User: The target is UDP-glucose 6-dehydrogenase from Clostridium scindens, possibly just one domain of it, and the binder is a nanobody.
Target: MGGFVADAAIKQMVLAGKSPRNAKVVILGLTFKENCPDSRNSKVEDIIKRLGEYGIEPVIIDPWANERDAKLEYNIELKKLDDAHNADCIIVAVAHNEYRKMSMEDIDLLYKDDLTSNEKVLIDVKGIYKISEIQKFGYRYWRL
Starting design: EVQLVESGGGLVQAGGSLRLSCVASGIDVRLHELAWYRQPPGNERDWVATIWLSVTTYADSVKGRFTVSRDNAKNTLYLQMNSLEPEDTATYYCWDKDSDIWGQGTLVTVSS

Predicted starting complex, target first:
Amino acid sequence: MGGFVADAAIKQMVLAGKSPRNAKVVILGLTFKENCPDSRNSKVEDIIKRLGEYGIEPVIIDPWANERDAKLEYNIELKKLDDAHNADCIIVAVAHNEYRKMSMEDIDLLYKDDLTSNEKVLIDVKGIYKISEIQKFGYRYWRL
Amino acid sequence: EVQLVESGGGLVQAGGSLRLSCVASGIDVRLHELAWYRQPPGNERDWVATIWLSVTTYADSVKGRFTVSRDNAKNTLYLQMNSLEPEDTATYYCWDKDSDIWGQGTLVTVSS
């Protein structure tokens, strides 16, 4: 359930000493399922709505999703990596192969430069990253 | 202003290797989806490879022979082409998908 994911992200940001209202939240993925351009009936919408209840407008990236469909279906504007840069919290919502293949260095690049590892929140909705990799980078990690 | 400048093309015999460079300005190559395309003489521009963060993908025709990479300090995208075949003869272009800017291209000719 998307509300549960959003609540978990907010809890982890509070535990990281962040004010969630001032935090930059990046959502990786919008489509209904991985490796497919179809965004109809996306469960990511529930995450976005719940974050909105806390005054948070996330930056949403999906290399598979169609920009026009995202605007028409959900009234969101898909962004690029350059816009996602400097995150406080990253939510990996769809298990696209691109996200499965991301290295620790790739993930780390997306966070604000001035964060310590325990201030970086990673919400891995589909559980696509290995625990051994997570332990190496010391992020605040949550999975569904 | 985004600019992409390719270099490294030339004449090479079949079985040989070349490394193409694409020097970028006005963007951070770490944060852009970048690609190589090629246009064989008299044909359409065909996708060759894409790099997004550290994730690379390749057209079937070049898998195992071509490798895309970056030097972040030099803000430069590379295409290492090995085991070249005459069918690889083309003008090679780099493309920044995020800004939709193309380089001017560099010609690779592979002789049999």
């Amino acid at each position: 359930m998307g509300g549960f994911v959003a609540d978990a992200a907010i809890k982890q940001m509070v535990l990281a000493g962040k004010s969630p209202r001032n935090a930059k939240v990046v959502i990786l993925g919008l489509t209904f399922k991985e490796n497919c351009p179809d965004s109809r009936n996306s469960k990511v919408e529930d995450i976005i709505k719940r974050l909105g209840e806390y005054g948070i407008e996330p930056v949403i990236i999906d290399p598979w999703a169609n920009e026009r469909d995202a605007k028409l279906e959900y009234n969101i504007e898909l962004k690029k990596l350059d816009d996602a840069h400097n995150a406080d919290c990253i939510i990996v919502a769809v298990a696209h192969n691109e996200y499965r293949k991301m290295s620790m260095e790739d993930i780390d690049l997306l966070y604000k430069d001035d964060l310590t590892s325990n201030e970086k929140v990673l919400i891995d909705v589909k559980g696509i990253y290995k625990i051994s990799e997570i332990q190496k980078f010391g992020y605040r990690y949550w999975r569904l | 202003e985004v600019q992409l400048v390719e270099s490294g093309g030339g004449l090479v015999q079949a079985g040989g290797s070349l490394r193409l460079s694409c020097v970028a300005s006005g963007i951070d190559v770490r944060l852009h989806e970048l690609a190589w395309y090629r246009q064989p003489p008299g044909n359409e521009r065909d996708w060759v490879a894409t790099i997004w963060l550290s994730v690379t993908t390749y057209a079937d025709s070049v898998k195992g022979r071509f490798t895309v990479s970056r030097d972040n300090a030099k803000n430069t995208l590379y295409l290492q082409m090995n085991s070249l075949e005459p069918e690889d003869t083309a003008t090679y272009y780099c493309w920044d998908k995020d800004s939709d800017i193309w380089g001017q291209g560099t010609l690779v000719t592979v002789s049999s």
How does it sit on the target?

Expert: The prediction doesn't settle on a reliable placement. Every structure and every verdict on binding here comes from computation, with nothing measured. Residues are numbered sequentially along each chain, without an antibody numbering scheme.

User: Binder W52, in CDR2, has no dependable contacts yet. Does the swap W52F favour predicted binding or disfavour it?

Expert: Disfavours it. Phenylalanine is smaller and lacks tryptophan's ring NH, but the placement remains uncertain, so no contact explains the drop.

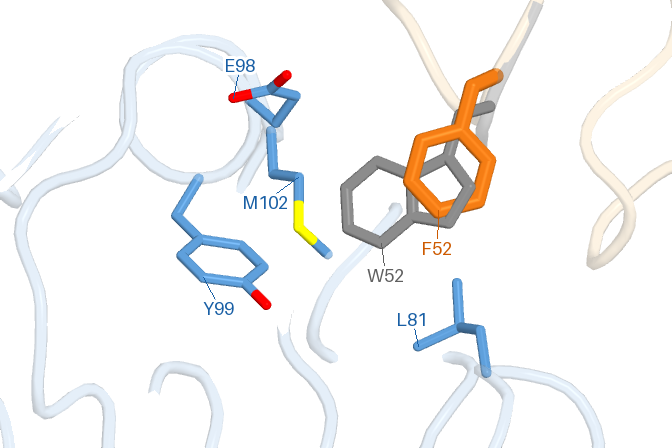
W52F near target L81, E98, Y99 and M102, with the old side chain gray, the new one orange and target residues blue. Dashes in these pictures mark polar contacts in a single prediction; the text goes by what most predictions agree on, which may be fewer bonds.

User: Binder V55, also in CDR2, has no established partner either. In what direction, if any, would V55Y move predicted binding?

Expert: Downward. Tyrosine adds a large aromatic ring, yet the nanobody still finds no definite seat, and the cause is unclear.

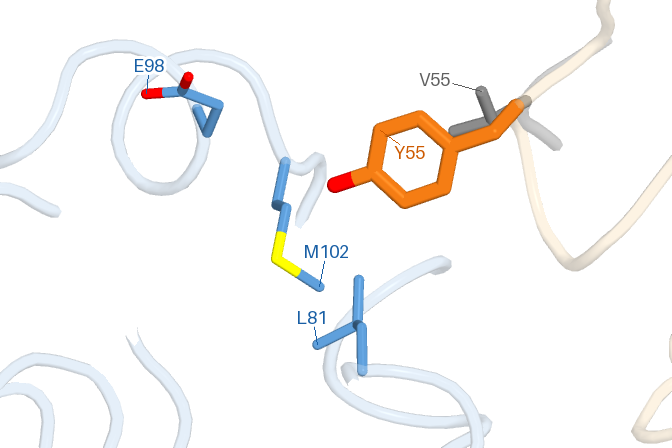
V55Y near target L81, E98 and M102, with the old binder laid onto the new pose.

User: Assess whether R30Y, at a CDR1 residue with no reliable contacts, is likely to gain or lose affinity.

Expert: Likely to lose it. The swap trades a flexible positive side chain for a neutral ring, but the pose is too doubtful to say which change matters.

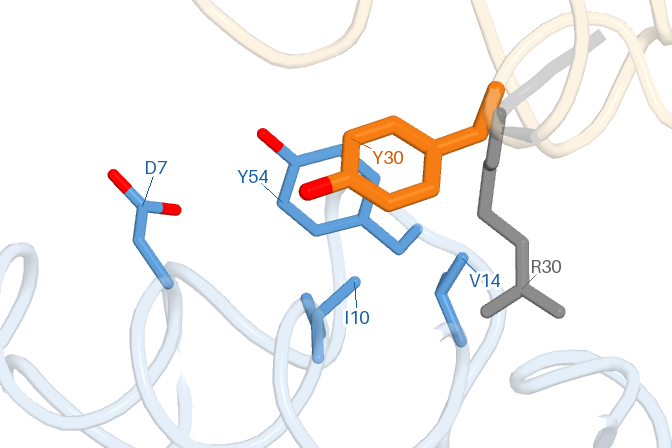
R30Y near target D7, I10, V14 and Y54, with the old binder laid onto the new pose.

User: Binder V55 is still unplaced, and I'm tempted to drop V55A from the panel. Would that mean missing a better binder?

Expert: No, drop it; predicted binding declines. Trimming the valine leaves the placement unresolved, just as enlarging it does. The starting sequence remains the working design.

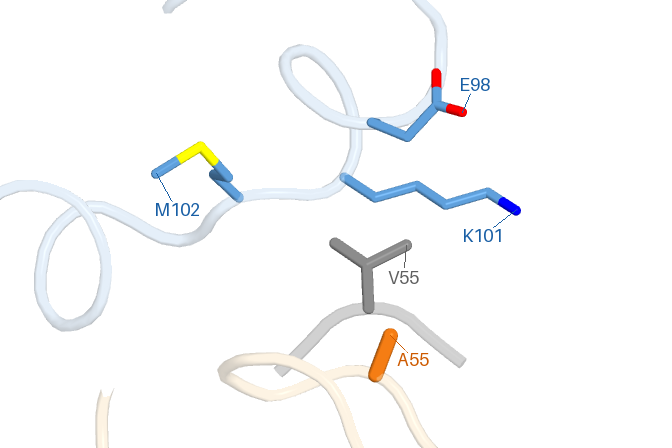
V55A near target E98, K101 and M102.

User: Binder D96, in CDR3, has no known partner. Does D96N favour binding or disfavour it?

Expert: Favours it, in the prediction, and this becomes the working design. The nanobody now settles against the target around L81, M102 and D106. Its N96 makes no consistent contact, so the reason is indirect at best. Asparagine keeps aspartate's shape without the negative charge, which may ease the approach to a surface bearing target D82, E98 and D106.

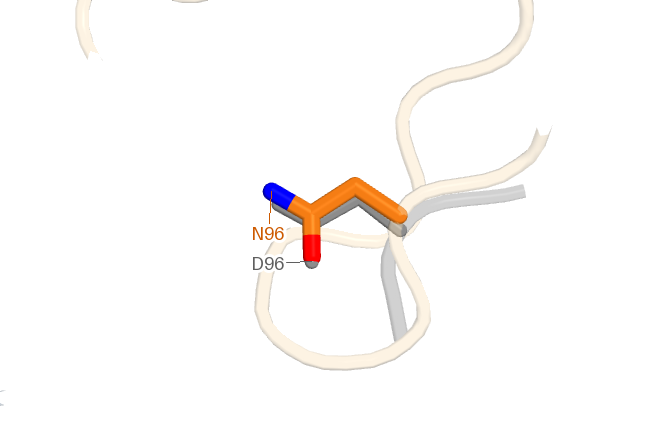
D96N, with no target residue close enough to be drawn.

User: Binder D98, in the same loop, rests against target K80. Which way would D98M move predicted binding?

Expert: It stays about level, so the swap isn't kept. Methionine reaches target K80, D82 and D83. Binder H32 and the backbone of E33 gain hydrogen bonds to target D82, and E33 meets target L81. Meanwhile binder R30, W52 and L53 lose touch with target L109, E98 and L81, respectively. The gains and losses may cancel.

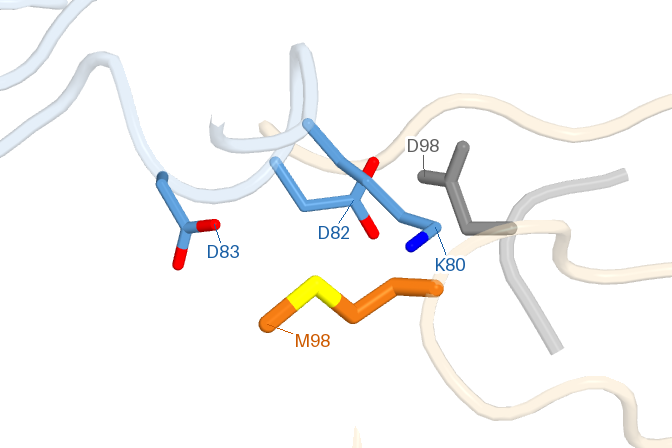
D98M beside target K80, D82 and D83.

User: Binder L53, in CDR2, lies against target L81, M102 and D106. Is L53F likely to gain or lose affinity?

Expert: Likely to lose a great deal, and the pose becomes unreliable. Both side chains are hydrophobic, so shape is the probable issue: a flat, rigid ring may not fit where leucine does.

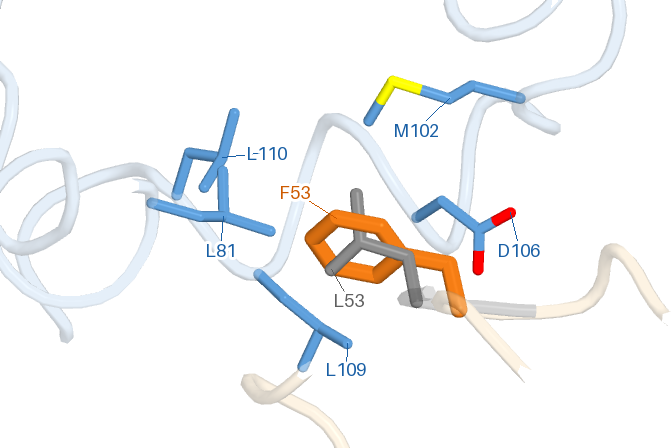
L53F among target L81, M102, D106, L109 and L110.

User: Binder W52 now touches target L81, E98, Y99 and M102. If I skip W52S, do I miss a better binder?

Expert: No; predicted binding falls sharply, and the nanobody loses its defined position. Tiny, polar serine presumably cannot cover the largely hydrophobic surface under the tryptophan.

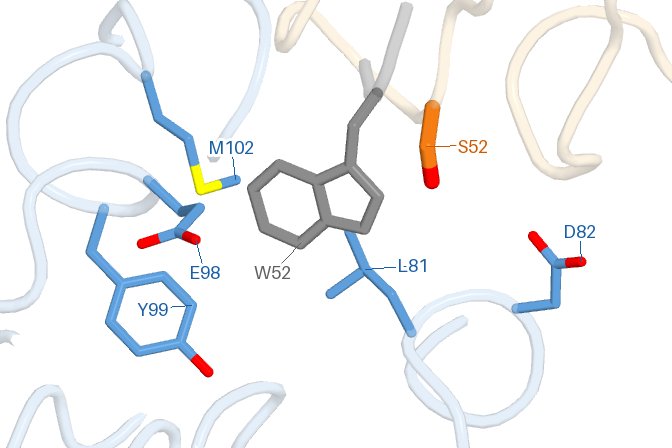
W52S near target L81, D82, E98, Y99 and M102.

User: W52L puts leucine in place of that same tryptophan. Does it favour predicted binding or disfavour it?

Expert: Strongly disfavours it, again without a trustworthy pose. With phenylalanine, serine and leucine all faring worse, the site seems to need tryptophan's broad double ring, and perhaps its NH. Hydrophobicity alone doesn't suffice.

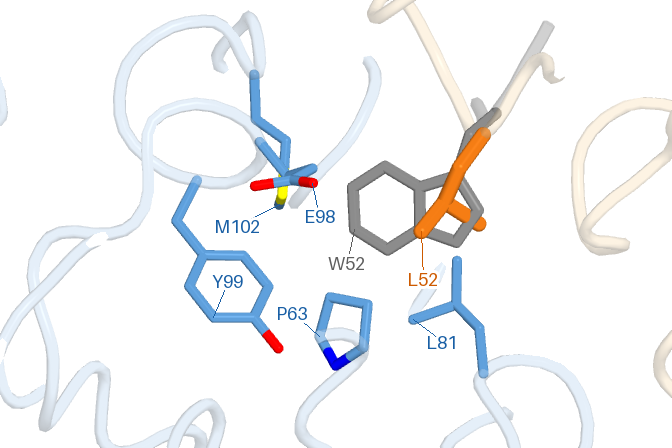
W52L near target P63, L81, E98, Y99 and M102.

User: Back to binder D98, against target K80. Where would D98N take predicted binding?

Expert: Upward, and it joins D96N in the working design. Asparagine touches target K80 and D82, and the backbone of binder E33 hydrogen-bonds to that D82. Binder L53 shifts from target L81 to L110, binder V55 gains target M102, and binder W52 leaves target E98. Removing a negative charge near target D82 plausibly helps. Methionine removes it too without a gain, so compactness may also matter.

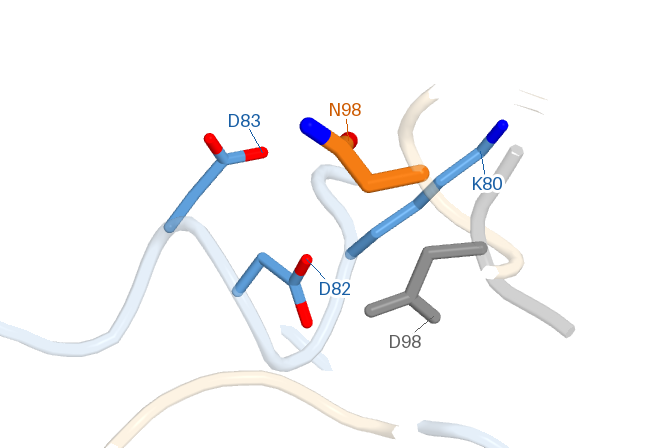
D98N beside target K80, D82 and D83.

User: Binder L53 now sits against target M102, D106 and L110. Assess whether L53I is likely to gain or lose affinity.

Expert: A large loss is predicted, and the placement turns uncertain. Isoleucine matches leucine in size but branches closer to the backbone. Together with phenylalanine, that suggests a spot selective for leucine's shape.

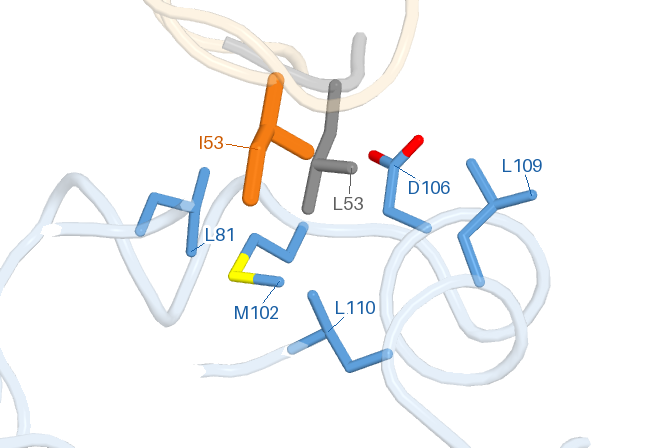
L53I among target L81, M102, D106, L109 and L110.

User: Binder E33, in CDR1, touches target L81, and its backbone hydrogen-bonds to target D82. Would dropping E33M cost me a better binder?

Expert: No, it is predicted to bind far worse, with no settled pose. The contacts don't explain this well, since methionine could keep the backbone bond and should suit a leucine neighbour. Glutamate may help hold the binder's loops in shape.

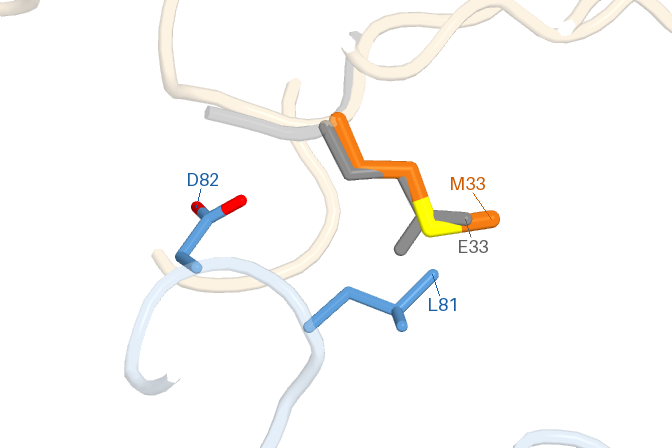
E33M near target L81 and D82.

User: Binder S54, in CDR2, hydrogen-bonds to target D106 through both backbone and side chain. Does S54G favour binding or disfavour it?

Expert: The prediction disfavours it heavily and no longer places the nanobody reliably. Glycine lacks the hydroxyl and makes the backbone more flexible, so it probably undoes the grip on that carboxylate.

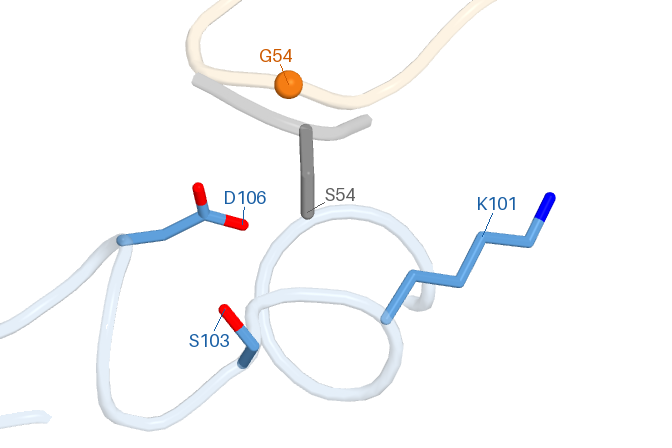
S54G near target K101, S103 and D106.

User: Binder L31, in CDR1, touches target H85 and L109. In what direction would L31M move predicted binding?

Expert: Downward. Methionine keeps target L109 but loses H85, and binder W52 loses target Y99. Binder H32 gains a hydrogen bond to target D82 and binder L53 reaches target L109, apparently without compensating. Branched leucine may bridge its neighbours better than a slender chain.

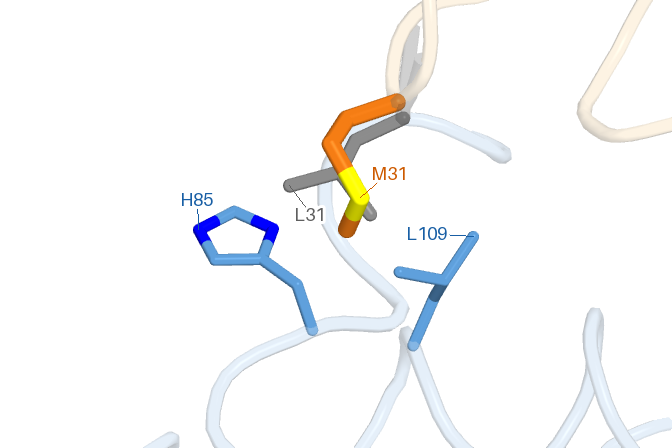
L31M beside target H85 and L109.

User: Binder H32 rests on target D82, and binder V55 on target K101 and M102. Is H32Y/V55Y likely to gain or lose affinity?

Expert: Likely to gain, and both swaps enter the working design. Binder Y32 spans target D82 and H85, binder Y55 lies along target N97, E98 and K101, and binder W52 adds target L110. The larger rings may extend coverage at the polar edges of the site, though neither can take the credit alone. V55Y by itself fares worse in the starting design, so its effect may depend on an established pose or on Y32.

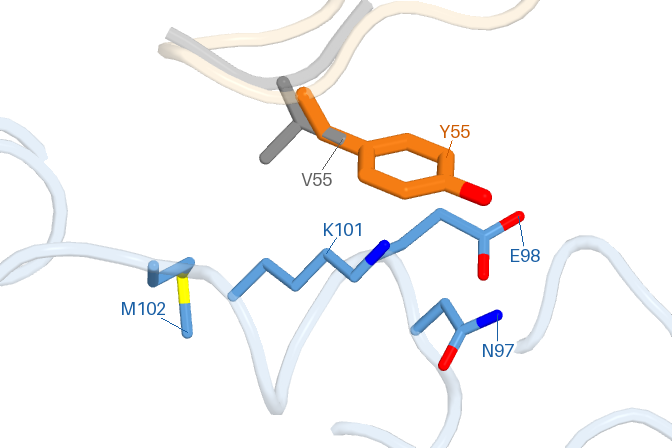
V55Y beside target N97, E98, K101 and M102.

User: Binder N98 touches target K80 and D82. I'm tempted to leave out N98G. Would I miss a better binder?

Expert: Yes, keep it; it is predicted to bind better and becomes the working design. Glycine only grazes target K80 and D82, so added contact there isn't the reason. Less bulk or a freer backbone may let CDR3 settle, which fits the predicted order here: glycine, then asparagine, then aspartate and methionine about level.

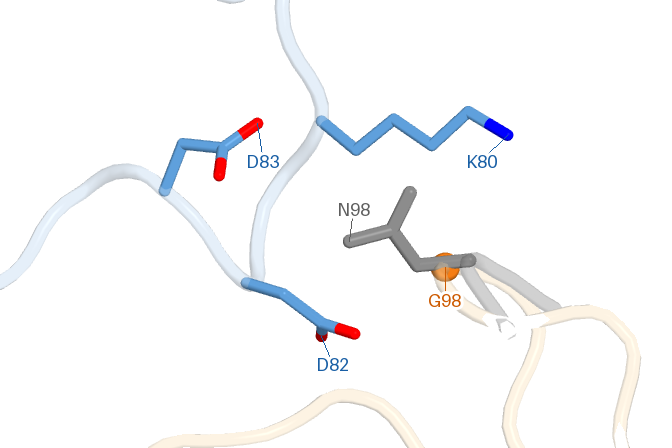
N98G near target K80, D82 and D83.

User: Binder Y55 lies along target N97, E98 and K101. Does Y55S favour predicted binding or disfavour it?

Expert: Disfavours it, so tyrosine stays. Serine retains only target E98. A hydroxyl on a short side chain seems unable to replace the ring's reach in this pose.

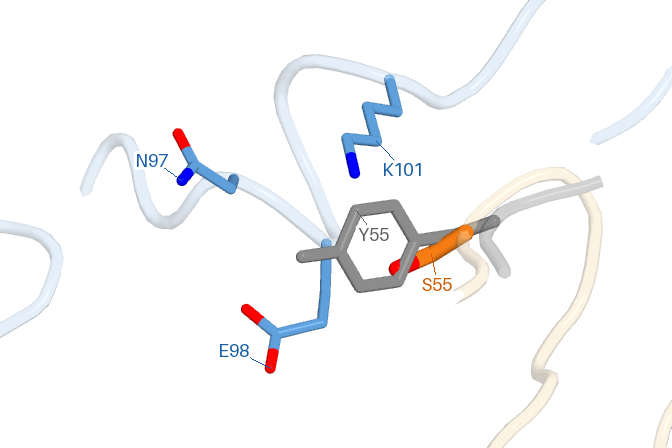
Y55S near target N97, E98 and K101.

User: Which design comes out best overall?

Expert: The one with H32Y/V55Y/D96N/D98G relative to the start. It is predicted to bind far better, with a confidently modelled interface.
Final design: EVQLVESGGGLVQAGGSLRLSCVASGIDVRLYELAWYRQPPGNERDWVATIWLSYTTYADSVKGRFTVSRDNAKNTLYLQMNSLEPEDTATYYCWNKGSDIWGQGTLVTVSS

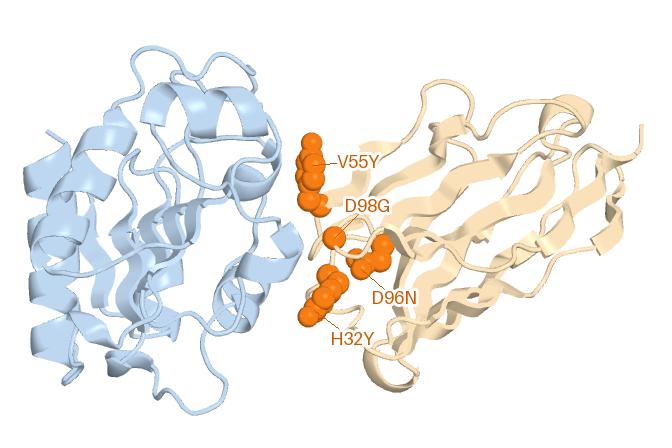
The whole final complex, with the target pale blue, the binder pale orange and side chains that differ from the start as orange spheres.

User: So what does this target want from a binder?

Expert: The predictions favour a closely fitted CDR2 on a mostly helical patch that is hydrophobic in the middle and polar around it. Binder W52 covers target L81, E98, Y99, M102 and L110 and hydrogen-bonds to the L81 backbone. Binder 53 favours leucine against target M102, D106 and L110, and binder 54 serine for hydrogen bonding to target D106.

Around that core, they favour leucine at binder 31 against target H85 and L109, glutamate at 33 by target L81 and D82, and tyrosines, introduced together, at 32 and 55. In CDR3 they favour compact, neutral residues: glycine at 98, and asparagine at 96, which hydrogen-bonds to target D82 in the final model.

They argue against aspartate at binder 96 or 98, against shrinking binder W52, S54 or Y55, against methionine at 31 or 33, and against even similar hydrophobic replacements for L53.